Side chains at the interface of a minibinder and 3-dehydroquinate dehydratase

How does a small protein cover a surface that mixes oily side chains, charged groups and the backbone of a strand? Each has different chemical needs, and any polar group that gives up water needs a partner in return. Here an 84-residue minibinder faces that problem on 3-dehydroquinate dehydratase from Shewanella baltica. All structures and binding outcomes here are computed, and none is measured.

Target sequence: MSHKILLVNGPNLNLLGRREPSVYGHQTLADIVAELKQQAKLAEVELEHIQSNAEFELINAIHATDAQMIIINPAAFTHTSVALRDALLGVAIPFFEVHLSNVHAREAFRHHSYFSDKAIGVICGFGSQGYEFALAAAIKRLNQPQ

Starting binder sequence: DFEKDKVLDIADYALDKGEELIKQGLLRPSKKEAKELAKRYEAELKAEFPDADVKVELDPEGKMLIFISKDKNGGEAVIILRLR

This is the structural model for those sequences.
Amino acid sequence: MSHKILLVNGPNLNLLGRREPSVYGHQTLADIVAELKQQAKLAEVELEHIQSNAEFELINAIHATDAQMIIINPAAFTHTSVALRDALLGVAIPFFEVHLSNVHAREAFRHHSYFSDKAIGVICGFGSQGYEFALAAAIKRLNQPQ
Amino acid sequence: DFEKDKVLDIADYALDKGEELIKQGLLRPSKKEAKELAKRYEAELKAEFPDADVKVELDPEGKMLIFISKDKNGGEAVIILRLR
């Protein structure tokens, strides 16, 4: 049976690889997603992706998905979006929360994330490699009885 | 970078412990059990990575194990394993 994971990227993540590469690395978001899709394909898992600066587009994608697992990097919406939090809770799909930088990870971790209290795991501070860790964890959980 | 690699090895350890708890049916330990898990995991990490700056904390409500690792370049990585 083939499983599906939805990768959700919030605002400004479309600038990866073009801005502050010493902080976030030189990979573009497209490069990162292509690598994740290849890793998922090797594990016989489909990876779908959306990035948007528009909150409603992310909400609608979460509502429409038939994925069994979500990986979300909410970016700036981490600190502001009750609506995006409620979308995830409403569809009741388990999710991992990812953040690239230490500063965002600390903020998300400690007191200001609308997602961390409900995520099944939070992976922070590993740059783009955090996505690979989240994907590996999601695949492990999809392949195990729950 | 050796220190980045150690931080990522610690992250993999944290993810593996999450899957181990699921397999063992310990997905929702009591607060006391979670405190003992945090102490055990920190001791295991320090034994395996004696030069690494690691800590395993439990949040005040006993719902999350917090794996914290730092590299010497000022980077910090936090992996959070939700217990309940």

Each candidate carries substitutions in the binder and is compared with the running best, initially the starting design.

Does E19D make the binder weaker, given that its helix residue Glu19 only grazes the target's Arg141 and Gln144? Not weaker, just equivalent, by prediction. The shorter Asp19 has no lasting target contact, while the backbone of binder Gly74 gains a hydrogen bond to target Asn102. The original contact probably offers little to lose. The substitution is not kept.

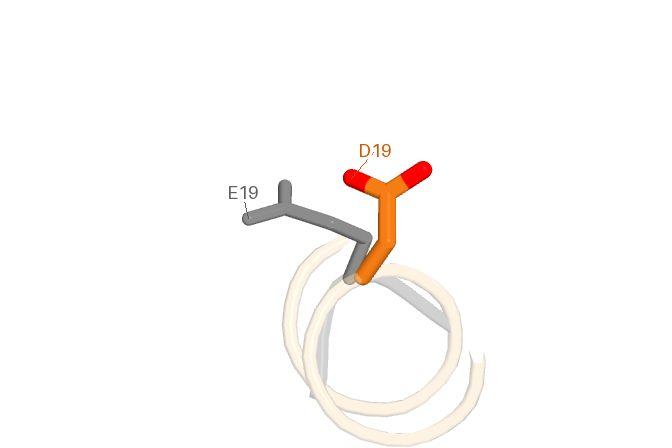
E19D, with the old binder laid onto the new pose, the old side chain gray and the new one orange; target residues, blue in close-ups, are too distant to appear. Dashes in these pictures mark polar contacts in a single prediction; the text follows the consensus of the predictions, so the two can differ.

What is the binding outcome of R82H, where binder Arg82, on the third strand, rests against target Lys118 and hydrogen-bonds to the backbone there and at Asp117? No meaningful shift is predicted. His82 packs against target Asp117 without those bonds, suggesting that they add little net benefit over bonds to water. Arg82 stays.

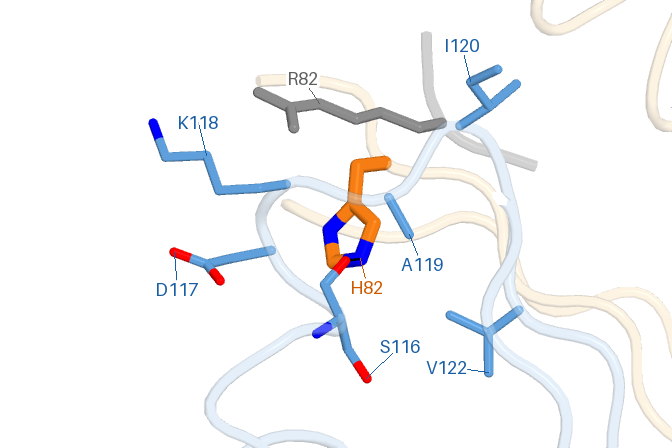
R82H beside target Ser116, Asp117, Lys118, Ala119, Ile120 and Val122.

Does a candidate with D16K, I66L and E76L hold the target more tightly? Beforehand, binder Asp16 and Glu76 form salt bridges with target Lys140 and Arg106 respectively, while Ile66, on the binder's second strand, has no stable contact. Seemingly not; its modelled grip stays similar, and it is set aside. Both bridges disappear, but binder Leu66 meets target Phe109, and Leu76 makes packing contact and a backbone hydrogen bond with target Cys124. Gains may offset losses.

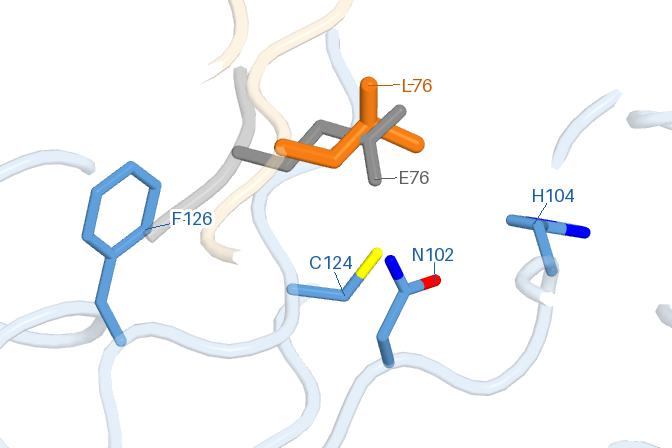
E76L near target Asn102, His104, Cys124 and Phe126, with the old binder overlaid on the new pose.

What does I22M do to affinity, when the binder's helix residue Ile22 has no regular partner on the target? It leaves predicted affinity about unchanged. The flexible Met22 finds no partner either, which probably explains the result. The starting design remains the running best.

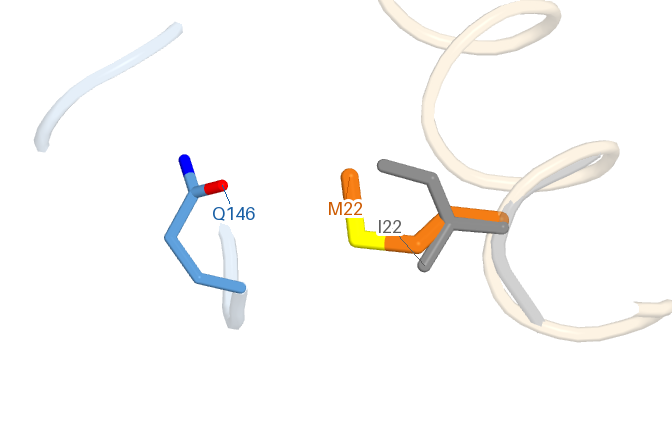
I22M near target Gln146, with the old binder overlaid on the new pose.

Do I66V, E76Y and R82Y together strengthen, weaken or preserve binding? Binder Ile66 has no consistent contact, Glu76 pairs with target Arg106, and Arg82 bonds to the backbone of target Asp117 and Lys118. They weaken it, by this prediction, and are dropped. The candidate cannot be placed reliably on the target, so contacts offer no explanation and no single substitution can be blamed.

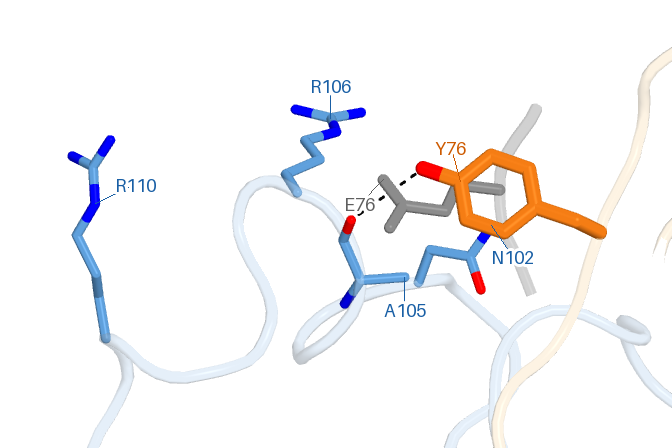
E76Y with target Asn102, Ala105, Arg106 and Arg110.

Is the L15R candidate, which replaces a helix leucine lightly touching target Ala137, a weaker or stronger partner? Weaker, the prediction suggests, so Leu15 stays. No dependable pose emerges. One possibility is that the long, charged arginine faces a nonpolar surface that cannot compensate it for losing water.

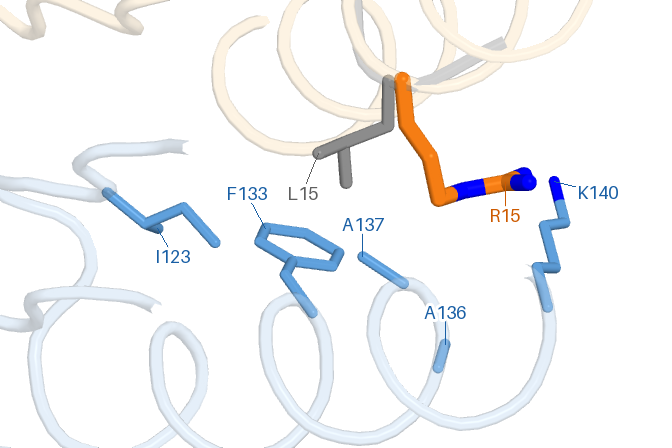
L15R laid onto the earlier design's pose, near target Ile123, Phe133, Ala136, Ala137 and Lys140.

Might V78Y make the binder weaker, where its third-strand Val78 rests against target Phe109? Not weaker; it is predicted to be about equivalent, and Val78 stays. The larger Tyr78 lies against target Cys124 instead, perhaps exchanging one nonpolar contact for another of similar worth.

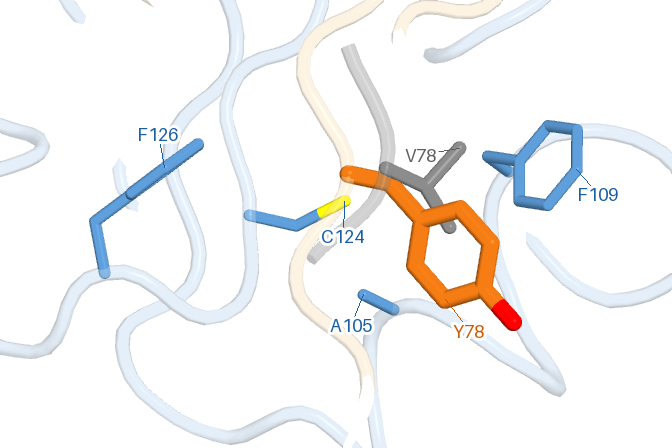
V78Y beside target Ala105, Phe109, Cys124 and Phe126.

What is the binding outcome of S69F, where the binder's second-strand Ser69 has no sustained target contact? An improvement is predicted. Phe69 lies against target Phe126, and the pose shifts. Binder Lys4 now meets target Gln129, Ala77 meets target Gly125, and Arg82 gains a backbone hydrogen bond with target Ile120. Burying one aromatic ring against another plausibly helps, as may the new seating. This candidate becomes the running best.

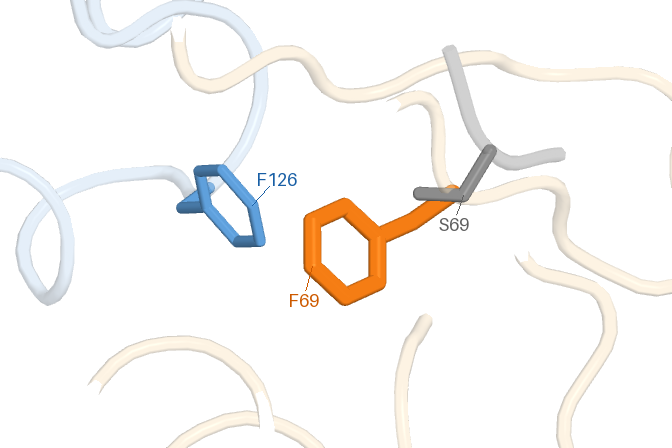
S69F beside target Phe126.

Does a candidate with V7L, E19R and I79A hold on more tightly? In the running best, binder Val7 touches target Phe126 and Phe133, Glu19 touches target Arg141, and Ile79 touches target Ile123 and Phe126. Seemingly not; its computed grip loosens greatly, and none of the three is kept. The pose is uncertain. Alanine could leave a cavity, arginine could repel target Arg141, and leucine could crowd the rings, but these effects cannot be separated.

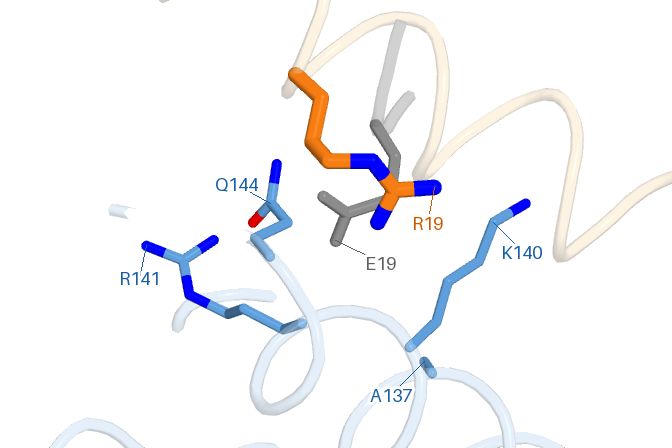
E19R with target Ala137, Lys140, Arg141 and Gln144.

What does K4T, replacing a helix lysine that leans on target Gln129, do to affinity? It lowers predicted affinity, and Lys4 stays. Thr4 hydrogen-bonds to that glutamine, binder Glu57 and Ile68 engage target Arg106, and binder Val78 meets target Cys124. These added contacts do not explain the decline.

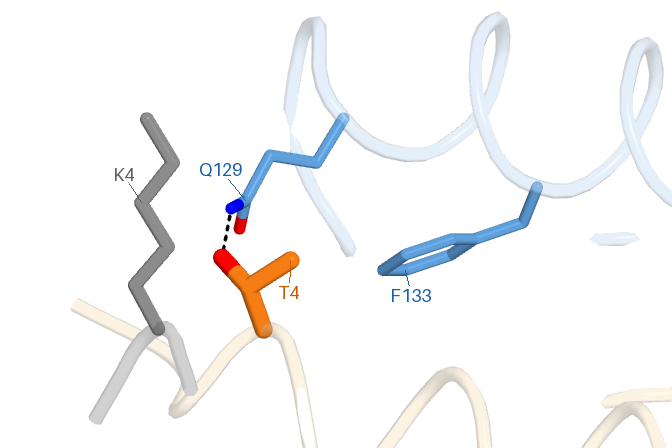
K4T beside target Gln129 and Phe133.

Do V7L, I22V and E76Q together strengthen, weaken or preserve binding? Binder Val7 sits against target Phe126 and Phe133, Ile22 brushes target Arg141, and Glu76 bridges to target Arg106. They weaken it, by this computed estimate, and are discarded. Of the two rings, Leu7 keeps only Phe126. Val22 packs against target Arg141, neutral Gln76 loses the salt bridge, and binder Arg82 parts from target Ile120. These losses may outweigh new packing by binder Leu15 and Val78, though no substitution is isolated.

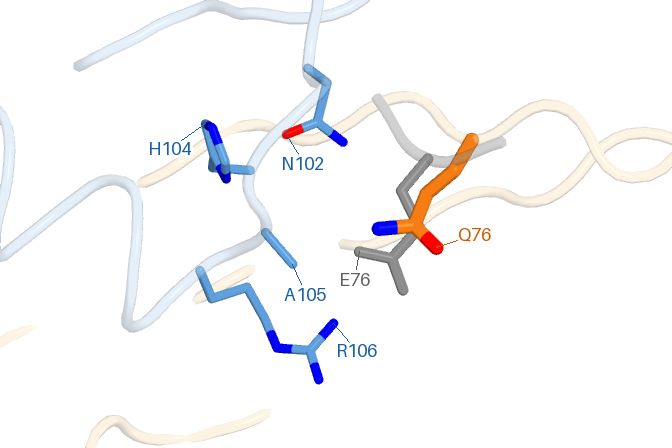
E76Q with target Asn102, His104, Ala105 and Arg106.

Is the I80S candidate a weaker or stronger partner, given that binder Ile80, on the third strand, both packs against target Val122 and shares a backbone hydrogen bond with it? Stronger, it appears from the prediction, and it becomes the running best. Ser80 keeps the backbone bond without the packing. Along the binder's helix, Leu8, Ala11 and Leu15 gain contacts with target Gln129, Phe126 and Phe133 respectively, while Lys4 and Val7 lose theirs. A smaller side chain may let the binder settle differently while the strands stay paired.

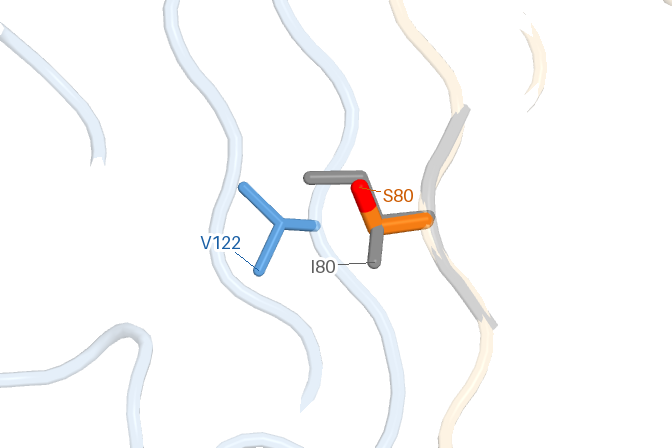
I80S beside target Val122.

Might L8A, I22M and R82P together make the binder weaker? Binder Leu8 touches target Gln129 and Phe133, Ile22 skims target Arg141, and Arg82 hydrogen-bonds to the target backbone at Ser116, Asp117, Ala119 and Ile120. Not weaker; predicted to be stronger, in fact, and all three are carried forward. In a shifted pose, Ala8 only grazes target Phe133, Met22 reaches target Ile120, and Pro82 rests on target Asp117. Binder Val7 regains target Phe126 and Phe133, and Asp12 bridges to target Lys140. Since I22M alone makes little difference in the starting design, any benefit from it probably depends on other substitutions.

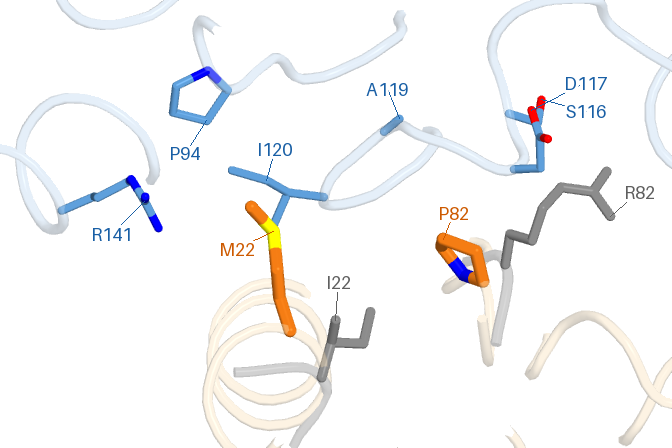
R82P and I22M near target Pro94, Asp117, Ile120 and Arg141, with the old binder overlaid on the new pose.

What is the binding outcome of G18V, D59W and P82R? The binder's helix residue Gly18 brushes target Ile120, its loop residue Asp59 touches target Phe109, and Pro82 touches target Asp117. The prediction is a steep reduction, so the running best stands. Val18 has no steady partner, Trp59 meets target Arg110, and Arg82 recovers its hydrogen bonds. Binder Leu15, however, trades target Phe96, Ile123 and Phe133 for Lys140. That loss of hydrophobic burial may be the main cost, whichever substitution causes it.

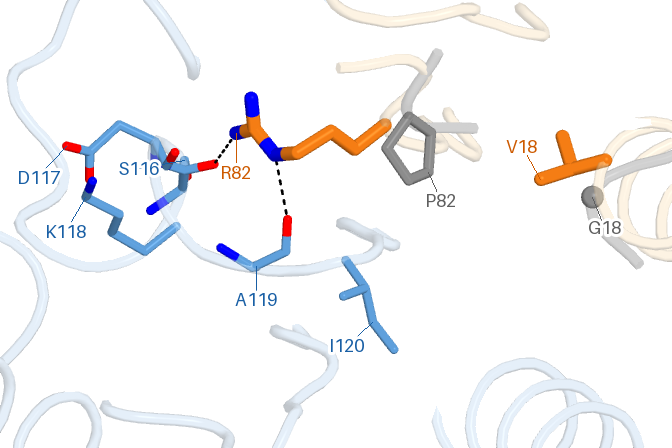
P82R and G18V near target Ser116 through Ile120, with the old binder overlaid on the new pose.

Does A77V tighten the hold, where binder Ala77, on the third strand, lies against target Gly125 and Phe126? Seemingly not; the modelled grip loosens greatly, and alanine stays. Val77 touches target Ile123 and Phe126 in a shifted pose. Binder Ala11 and Leu15 lose target Phe133, and Met22 loses target Ile120. The branched side chain probably acts as a wedge where only a methyl group fits comfortably.

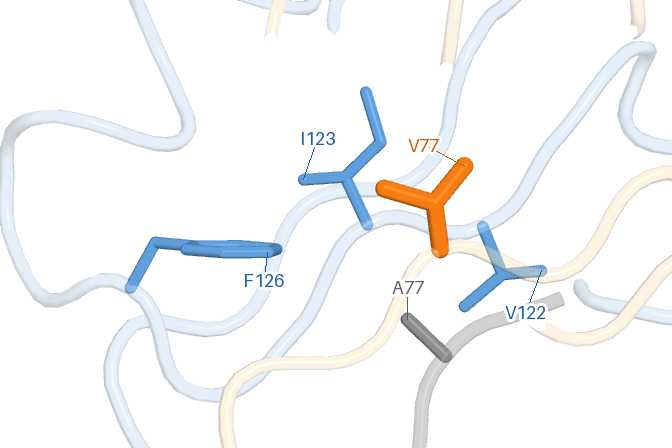
A77V near target Val122, Ile123 and Phe126, with the old binder overlaid on the new pose.

What does L15E do to affinity, with binder Leu15 lying among target Phe96, Ile123, Phe133 and Ala137? It lowers predicted affinity sharply and is rejected. No trustworthy pose results, but burying a carboxylate among oily side chains is likely costly. Arginine also fares poorly here, suggesting that neither charge suits this position.

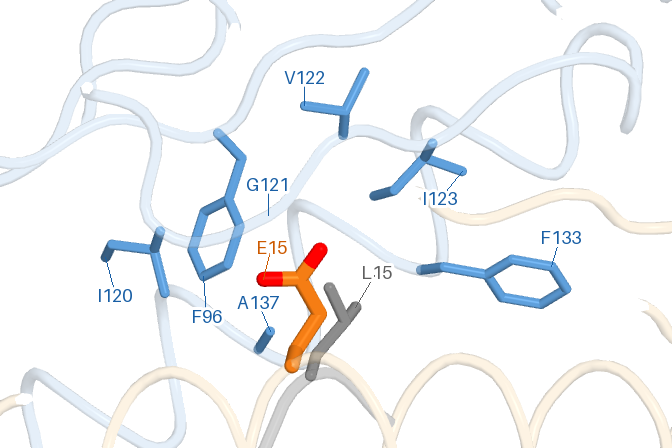
L15E laid onto the earlier design's pose, near target Phe96, Ile123, Phe133 and Ala137.

The overall best design carries L8A, I22M, S69F, I80S and R82P. It is predicted to bind far better than the start, and its interface is modelled with confidence.

Final binder sequence: DFEKDKVADIADYALDKGEELMKQGLLRPSKKEAKELAKRYEAELKAEFPDADVKVELDPEGKMLIFIFKDKNGGEAVISLPLR

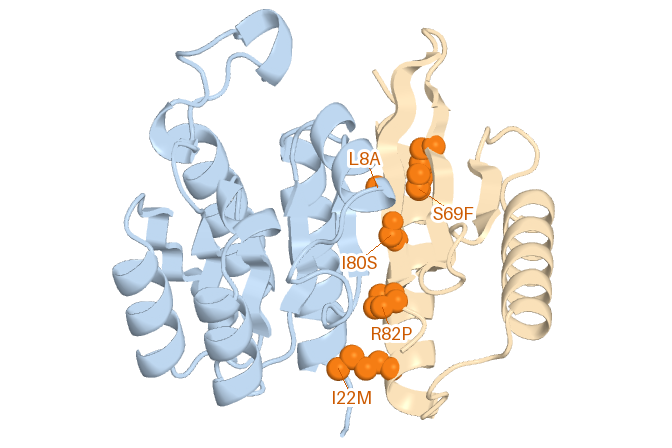
The whole final complex, with the target pale blue, the binder pale orange and the side chains that differ from the start as orange spheres.

What, then, does this target want from a binder? The predictions favor a hydrophobic center beside paired strands. Binder Phe2, Val7, Phe69, Ala77 and Ile79 gather around target Phe126, while Leu15 covers the patch around target Ile123 and Phe133. Single substitutions support an aromatic ring at binder position 69, a nonpolar side chain at 15 and small residues at 77 and 80. Binder Val78 and Ser80 pair through their backbones with target Cys124 and Val122.

Around that center, binder Asp12 and Asp16 pair with target Lys140, Glu19 with target Arg141, and Glu76 with target Arg106, although no single bridge is shown to be essential. Binder Ala8, Met22 and Pro82 are supported only as a set. The predictions argue against charge at position 15, added bulk at 77, and gaining peripheral hydrogen bonds at the expense of hydrophobic packing.